# Shaping a nanobody against a HicA family toxin

The target is a HicA family toxin from a type II toxin-antitoxin system of Chloroflexota. The binding site spans a helix, a neighbouring strand edge and nearby loops.

Target sequence: MPSKAEKLLEQMRNSKSNWKRADLDKLYQGFGFVISHGGSHDIVKHPGFPQLRATLPRHRELAKGYVEFAVKLIDRLLELQKESEG

Starting nanobody: QVQLVESGGGLAKPGGSLRLSCVATGTTSSIFVMGWYRQAPGKDRELVAEIVMGTSINYADSVKGRFTISRDDAKNAVYLQMSDLKSEDTAVYYCNIVEETSDELSLELQEYWGQGTRVTVSS

This is the structural model for those sequences.
Amino acid sequence: MPSKAEKLLEQMRNSKSNWKRADLDKLYQGFGFVISHGGSHDIVKHPGFPQLRATLPRHRELAKGYVEFAVKLIDRLLELQKESEG
Amino acid sequence: QVQLVESGGGLAKPGGSLRLSCVATGTTSSIFVMGWYRQAPGKDRELVAEIVMGTSINYADSVKGRFTISRDDAKNAVYLQMSDLKSEDTAVYYCNIVEETSDELSLELQEYWGQGTRVTVSS
């Protein structure tokens, strides 16, 4: 059965609009990313793949481009995970 | 190294207008975000306006209908047209650029900030 984060990823693949910052937090954290407070933006990093990195603004309403990037970043993570396992 | 040069700030009266400009040099990757933040004395830096992935625009509620963000790809520049200025708009305005860097193994966002341009709105 797909996890909550996997279901959220599928929903975001189908629609990039009307997501809140908290939805991106759930997505990133569900795939193992850690979010920390930076200066004006928050920093998103993955402990197992330090080459994958994003920044997120702190405001609640996010432009859909942030959702598009998040999907792309997680797709890259999944590719790297398959290569390291296979 | 990305460098940001801001201009266009200054003194305005309530109801007036200013146009802020920011030119980015040294970019080697695609630009993910071009935007403007501001910081009033004693307050945290806050979003004013941003263009994400060249097409997605977001404004702070306090400036909607009064401010317009735009970009000029040929000059690698972002602008903020400020109209109907209010005393509450008094702040240092900072240009923000986020680059997206990608190669075979990595995918990263890296943010850059200008030094700030002061906007003062007073009667």

Numbering is sequential along each chain, without an antibody scheme. Every structure here is a prediction, and every statement about binding is inferred from those structures, with nothing measured. Mutations are always in the nanobody, and each candidate is compared with the working design, the best so far.

## The CDR loops around the helix

What does Glu104→Thr do in CDR3? Computed binding stays about level. Either side chain only grazes the target's Arg76, so Glu104 stays.

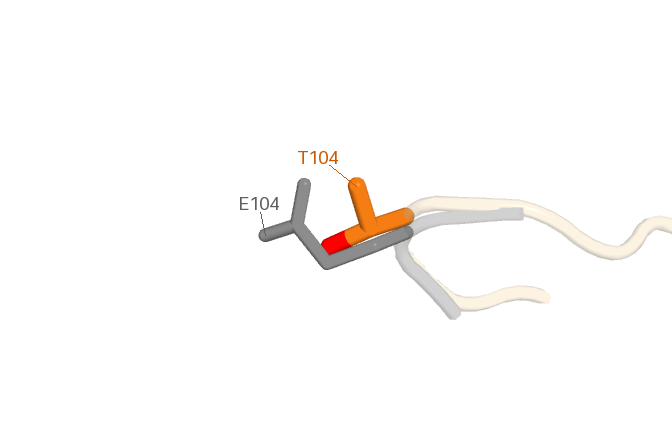
Glu104→Thr, with no target residue near enough to draw; close-ups show old side chains gray, new ones orange and target residues blue. In every panel, a dashed line is a polar contact in that particular model; the text counts only contacts that most of the models share.

How does Val33→Ile + Ser56→Thr + Ser106→Asp + Glu108→Lys fare? It comes out far behind in the prediction. Ile33 settles against the target's Tyr66, but position 106 loses its hydrogen bond to the target's Arg76, and positions 106 and 108 loosen from Gln51. Lys108 also puts positive charge beside the target's Arg53, a possible repulsion.

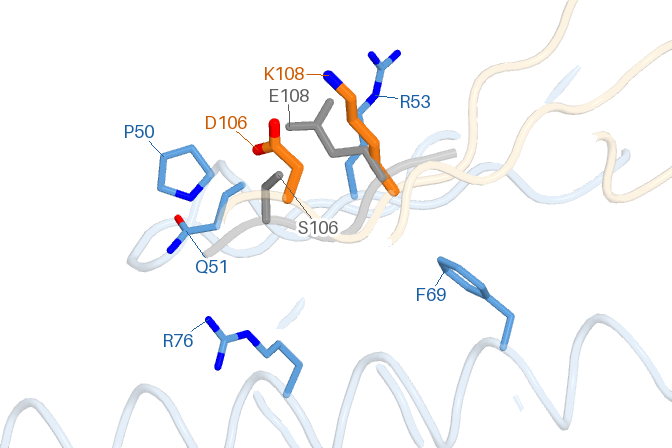
Glu108→Lys and Ser106→Asp with target Gln51, Arg53 and Arg76.

What about Glu50→Asp + Val52→Leu + Ser102→Asn + Leu107→Phe? Predicted affinity decreases sharply, and no reliable complex emerges. Leu107 normally lies against the target's Phe69, Lys72 and Leu73, where a ring may fit poorly. Shortening Glu50 could also cost its hydrogen bond to the target's His59.

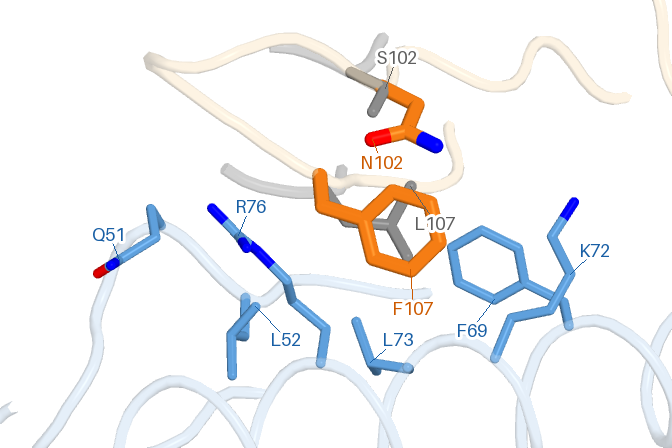
Leu107→Phe and Ser102→Asn with target Phe69, Lys72, Leu73 and Arg76.

Does Ser56→Thr alone matter? Predicted affinity is essentially unchanged. The larger CDR2 residue rests on the target's Ala63, which serine merely brushes, to no evident benefit. Ser56 remains.

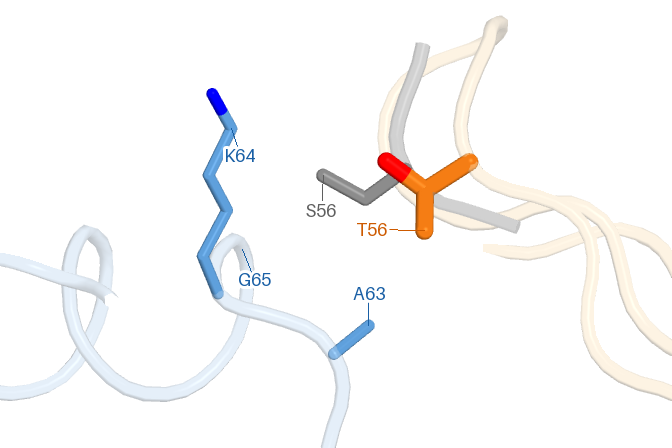
Ser56→Thr with target Ala63, Lys64 and Gly65.

## CDR3 along the target's strand

What follows from Leu105→Ile + Ser106→Pro + Leu107→Ser + Leu109→Met? Computed binding goes far down, without a dependable pose. In the working design, the backbone of Leu107 and Leu109 pairs with the target's Gln51 and Arg53, while both side chains cover Phe69. Serine gives up hydrophobic bulk, and proline may distort the pairing.

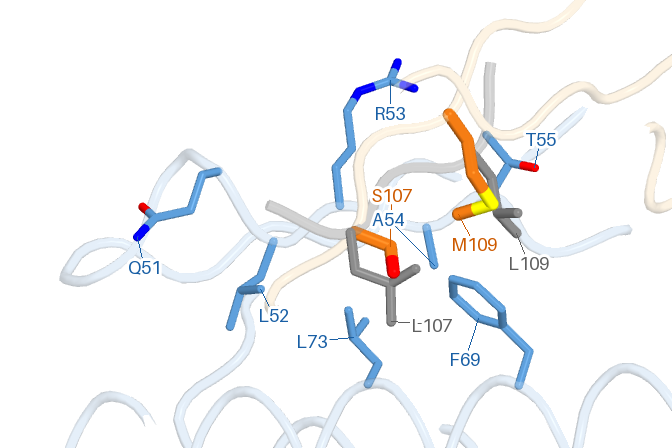
Leu107→Ser and Leu109→Met, overlaid on the earlier pose, with target Gln51, Arg53, Phe69 and Leu73.

And Glu111→His, near the end of CDR3? Predicted affinity decreases greatly. Histidine gains a hydrogen bond to the target's Thr55 but loses glutamate's bond to His41. Other links fade too, including the hydrogen bond from binder Glu50 to target His59, which suggests that the ring shifts the wider interface.

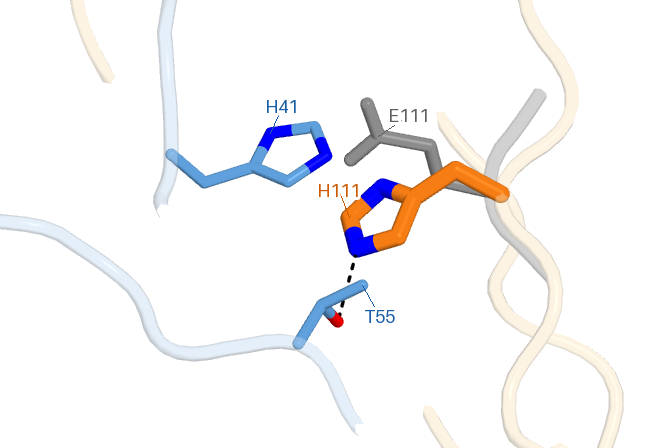
Glu111→His with target His41 and Thr55.

Where does Phe32→Met + Val52→Tyr + Leu107→Gln + Glu111→Ile land? Far behind in the prediction, with no trustworthy placement. Phe32, Val52 and Leu107 all ordinarily pack against the target's helix, and isoleucine's side chain cannot hydrogen-bond to His41. Any of these changes could contribute.

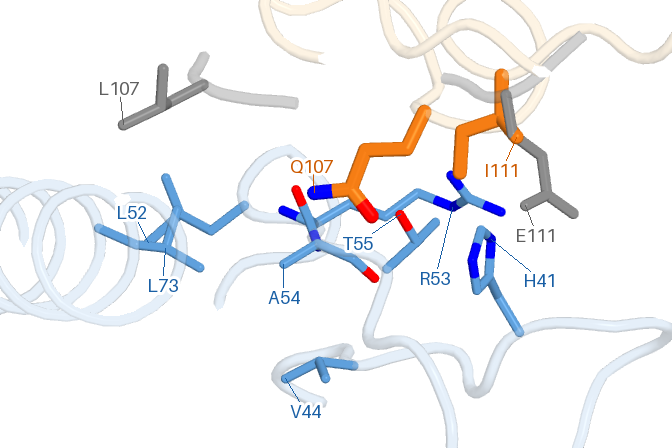
Leu107→Gln and Glu111→Ile, overlaid on the earlier pose, with target His41, Arg53, Thr55 and Leu73.

What happens with Glu50→Ile + Leu105→Phe + Ser106→Asp + Leu109→Asp? Computed binding goes down steeply, and the docking is uncertain. Asp109 would put charge where leucine meets the target's Ala54 and Phe69, probably a costly burial. Ile50 also lacks a polar group for the target's His59.

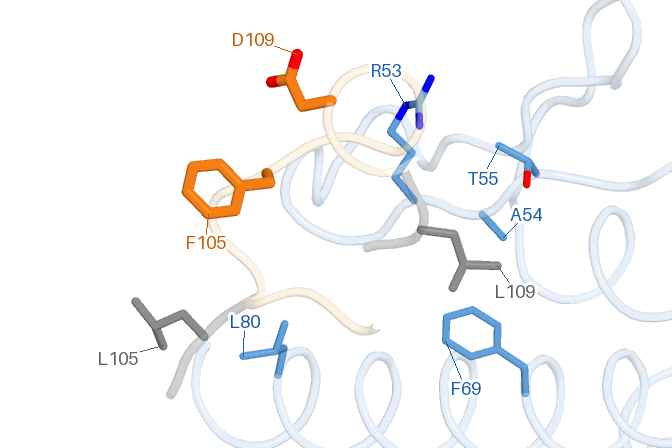
Leu109→Asp and Leu105→Phe, overlaid on the earlier pose, with target Ala54, Phe69 and Leu80.

Does Leu105→Val change anything? Computed binding holds roughly steady. Leucine skims the target's Gln51, Leu52, Arg76 and Leu80, whereas valine sits against Leu80 alone. The position seems peripheral, and Leu105 is retained.

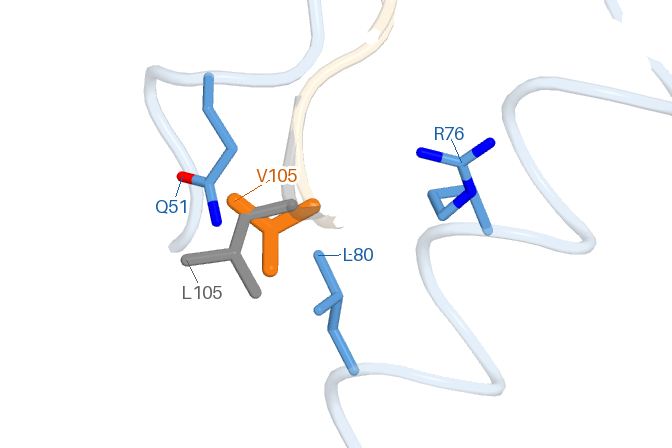
Leu105→Val with target Gln51, Arg76 and Leu80.

How about Val52→Ile + Asn58→Ile + Leu105→Val + Leu107→Arg? This candidate falls far behind in the prediction and finds no convincing pose. Val105 is tolerated alone, so suspicion falls on the others. Arg107 would bring positive charge into a hydrophobic contact beside the target's Lys72 and Arg76.

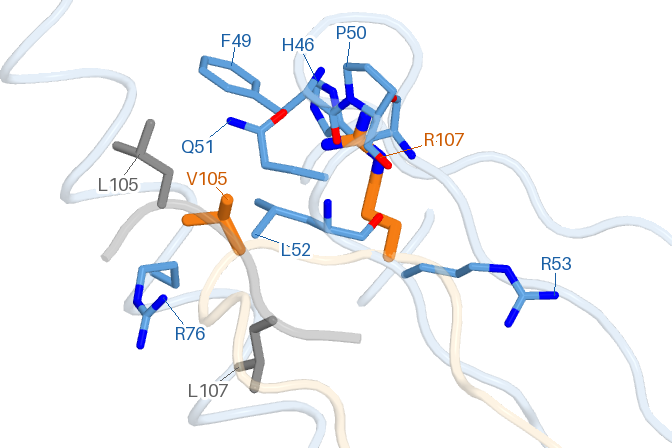
Leu107→Arg and Leu105→Val, overlaid on the earlier pose, with target Gln51, Leu52, Arg53 and Arg76.

What is the effect of Glu100→Ser + Leu105→Ile + Leu107→Met + Leu109→Ile? Predicted affinity decreases by a wide margin. Met107 and Ile109 still cover the target's Phe69, but their backbone pairing with the strand disappears, as does Glu100's salt bridge to the target's Lys72. Hydrophobic contact apparently cannot suffice, even with new hydrogen bonds elsewhere.

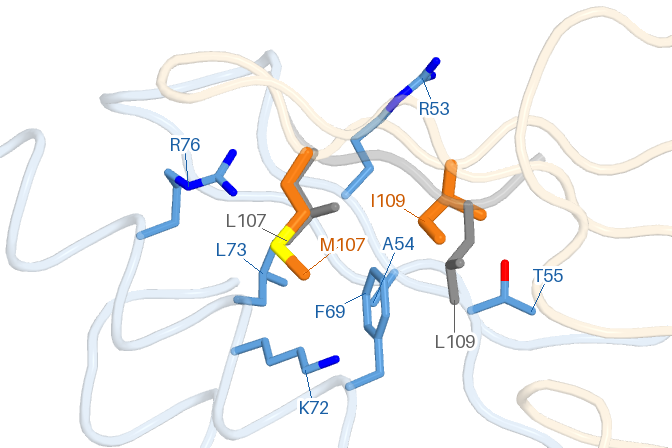
Leu107→Met and Leu109→Ile with target Arg53, Phe69, Lys72 and Leu73.

What does Met53→Ser + Leu105→Val + Ser106→Pro + Gln110→Gly bring? Computed binding goes a long way down, leaving the complex ill defined. Proline and glycine flank the strand-pairing segment and may alter its shape. Met53, which lies on the target's Gly65, is also shortened, so the cause stays open.

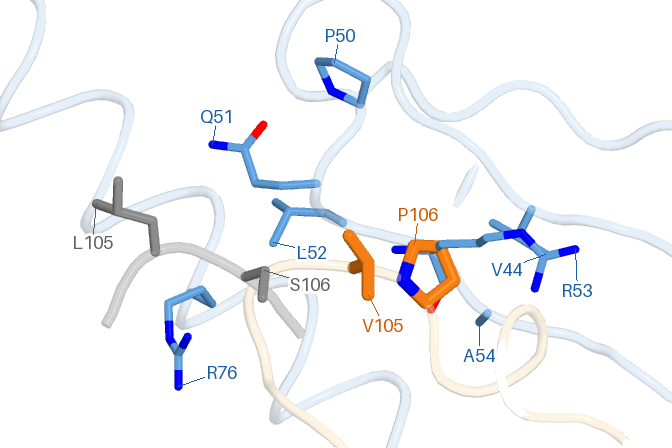
Ser106→Pro and Leu105→Val, overlaid on the earlier pose, with target Gln51, Arg53 and Arg76.

## The helix face around Lys72 and Arg76

How does Val33→Leu + Glu100→Ile + Ser106→Gln + Leu107→Ser compare? It finishes far behind in the prediction, with no credible binding mode. Ile100 cannot form a salt bridge with the target's Lys72, and Ser107 would leave Phe69 and Leu73 less covered. Both are plausible causes.

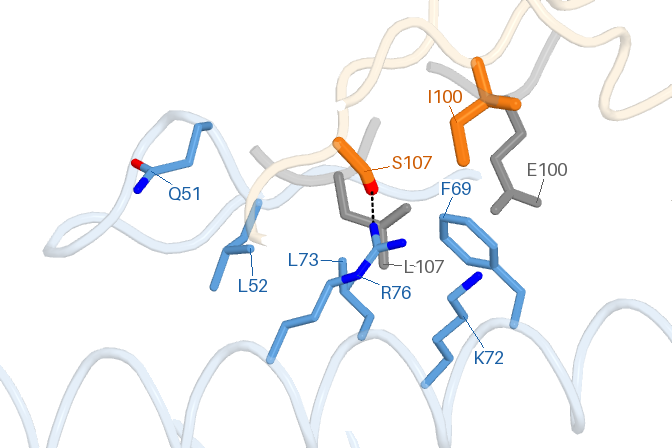
Leu107→Ser and Glu100→Ile with target Phe69, Lys72, Leu73 and Arg76.

What does Ser102→Asp do in CDR3? Predicted affinity increases. Serine hardly reaches the target's Arg76, whereas aspartate forms salt bridges with Lys72 and Arg76. Matching these positive charges seems to outweigh the hydrogen bonds lost from binder Glu50 and Ser106. Asp102 joins the working design.

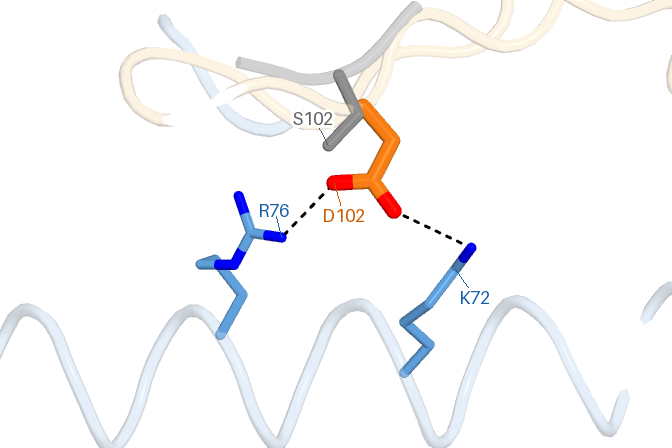
Ser102→Asp with target Lys72 and Arg76.

## CDR2, CDR3 and the surface around His59

What comes of Val52→Asp + Ser106→Thr + Glu108→Ser + Gln110→Tyr? Computed binding goes up, and all four mutations carry forward. Asp52 gives up packing on the target's Tyr66 but hydrogen-bonds to the backbone of Gly65. Tyr110 lies against the target's Arg53, a pairing that often suits aromatic rings, and framework Tyr37 now bonds to the target's His59. No single mutation can claim the gain.

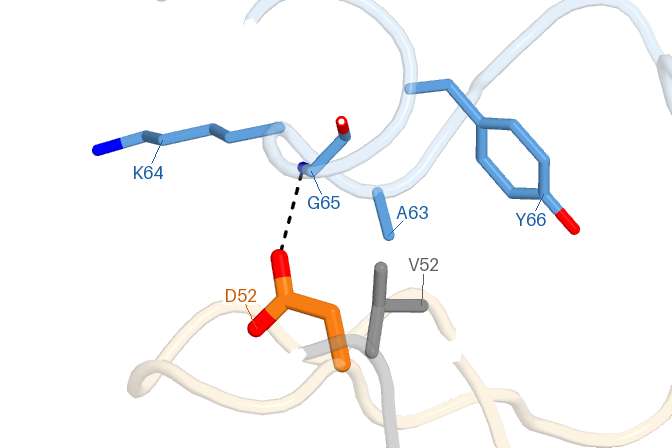
Val52→Asp with target Ala63, Gly65 and Tyr66.

And Val33→Ile + Asn58→Val + Thr101→Ile + Glu111→Ser? The candidate comes out ahead in the prediction and becomes the working design. Val58 trades a hydrogen bond for broader packing across the target's Glu61, Leu62 and Ala63. Ser111 keeps the bond to the target's His41 and adds contact with Thr55. Ile33, like valine here, meets the target's Tyr66, while Ile101 makes no lasting contact. The gain belongs to the set, and comes despite Asp52 nearing the target's like-charged Glu68.

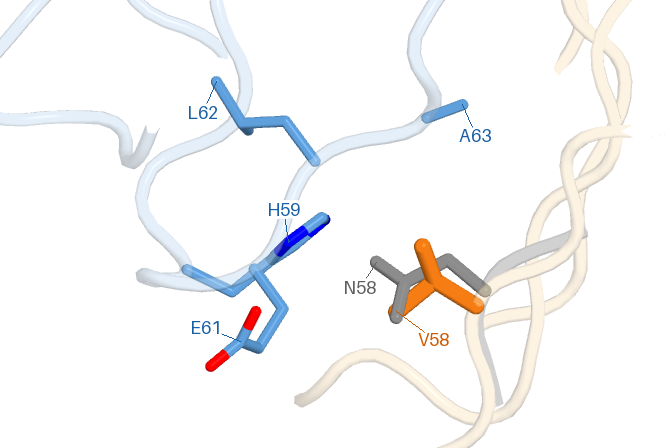
Asn58→Val with target Glu61, Leu62 and Ala63.

How does Leu109→Val turn out? Predicted affinity decreases heavily. Backbone pairing with the target's Arg53 survives, but valine touches Thr55 and no longer reaches Tyr66. Leucine's length and shape probably fill the space between strand and helix better, so Leu109 stays.

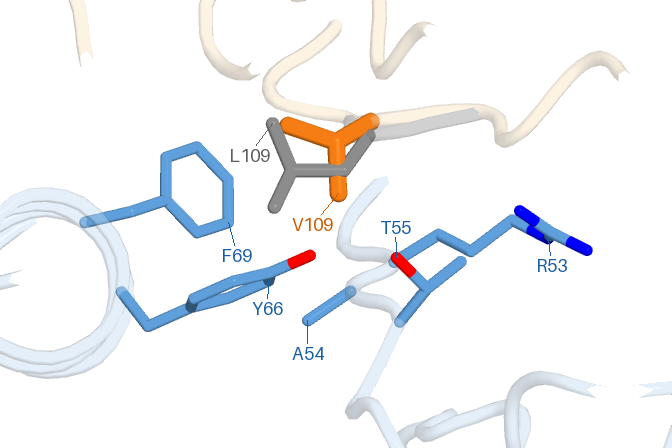
Leu109→Val with target Arg53, Thr55, Tyr66 and Phe69.

What about Glu50→Met + Val58→Met + Leu105→Ala + Thr106→Ile? Computed binding goes far down. Met50 loses the hydrogen bonds to the target's His59 and the backbone of Ala63, and binder residues 52, 56 and 58 all stop packing against Ala63. Positions 105 and 106 stay marginal, so a loosened CDR2 is the likelier explanation.

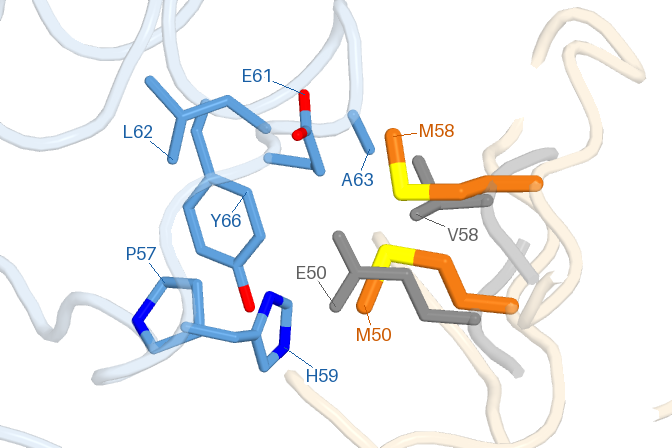
Glu50→Met and Val58→Met with target His59, Glu61, Leu62 and Ala63.

## What this target wants

The best design carries Val33→Ile + Val52→Asp + Asn58→Val + Thr101→Ile + Ser102→Asp + Ser106→Thr + Glu108→Ser + Gln110→Tyr + Glu111→Ser. It comes out far ahead of the start in the prediction, with a confidently modelled interface.

Final nanobody: QVQLVESGGGLAKPGGSLRLSCVATGTTSSIFIMGWYRQAPGKDRELVAEIDMGTSIVYADSVKGRFTISRDDAKNAVYLQMSDLKSEDTAVYYCNIVEEIDDELTLSLYSYWGQGTRVTVSS

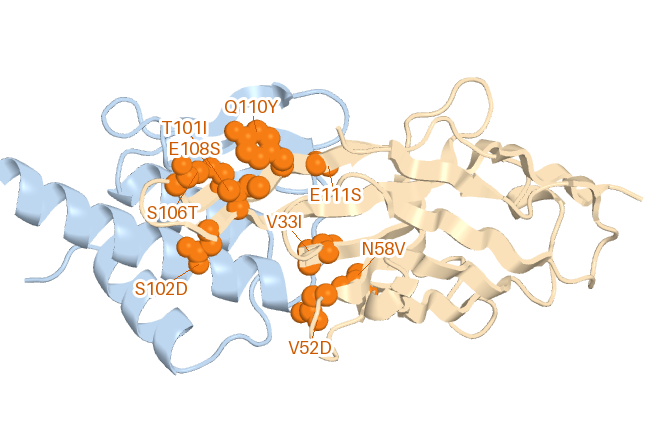
The final complex, with the target pale blue, the binder pale orange and side chains that differ from the start as orange spheres.

The predictions favor a CDR3 that pairs its backbone with the target's strand and lays Leu107 and Leu109 against Phe69. Evidence for leucine is direct at 109, while 107 changes only alongside other mutations. They also favor acidic side chains at 100 and 102, facing the target's Lys72 and Arg76, and a hydrogen-bonding partner for His41 at 111, such as serine or glutamate.

In CDR2, the favored combination has Glu50 and Asp52 bonding to the target's His59 and nearby backbone, with a compact Val58 on the loop. In CDR1, Phe32 and Ile33 cover the helix, and framework Tyr37 and Trp113 meet the target's His41.

Binder positions 56, 104 and 105 accept modest substitutions without predicted gain. The predictions argue against valine at 109 and histidine at 111 and, less directly, against polar residues at 107 or 109, proline at 106 and removing the acid at 50 or 100.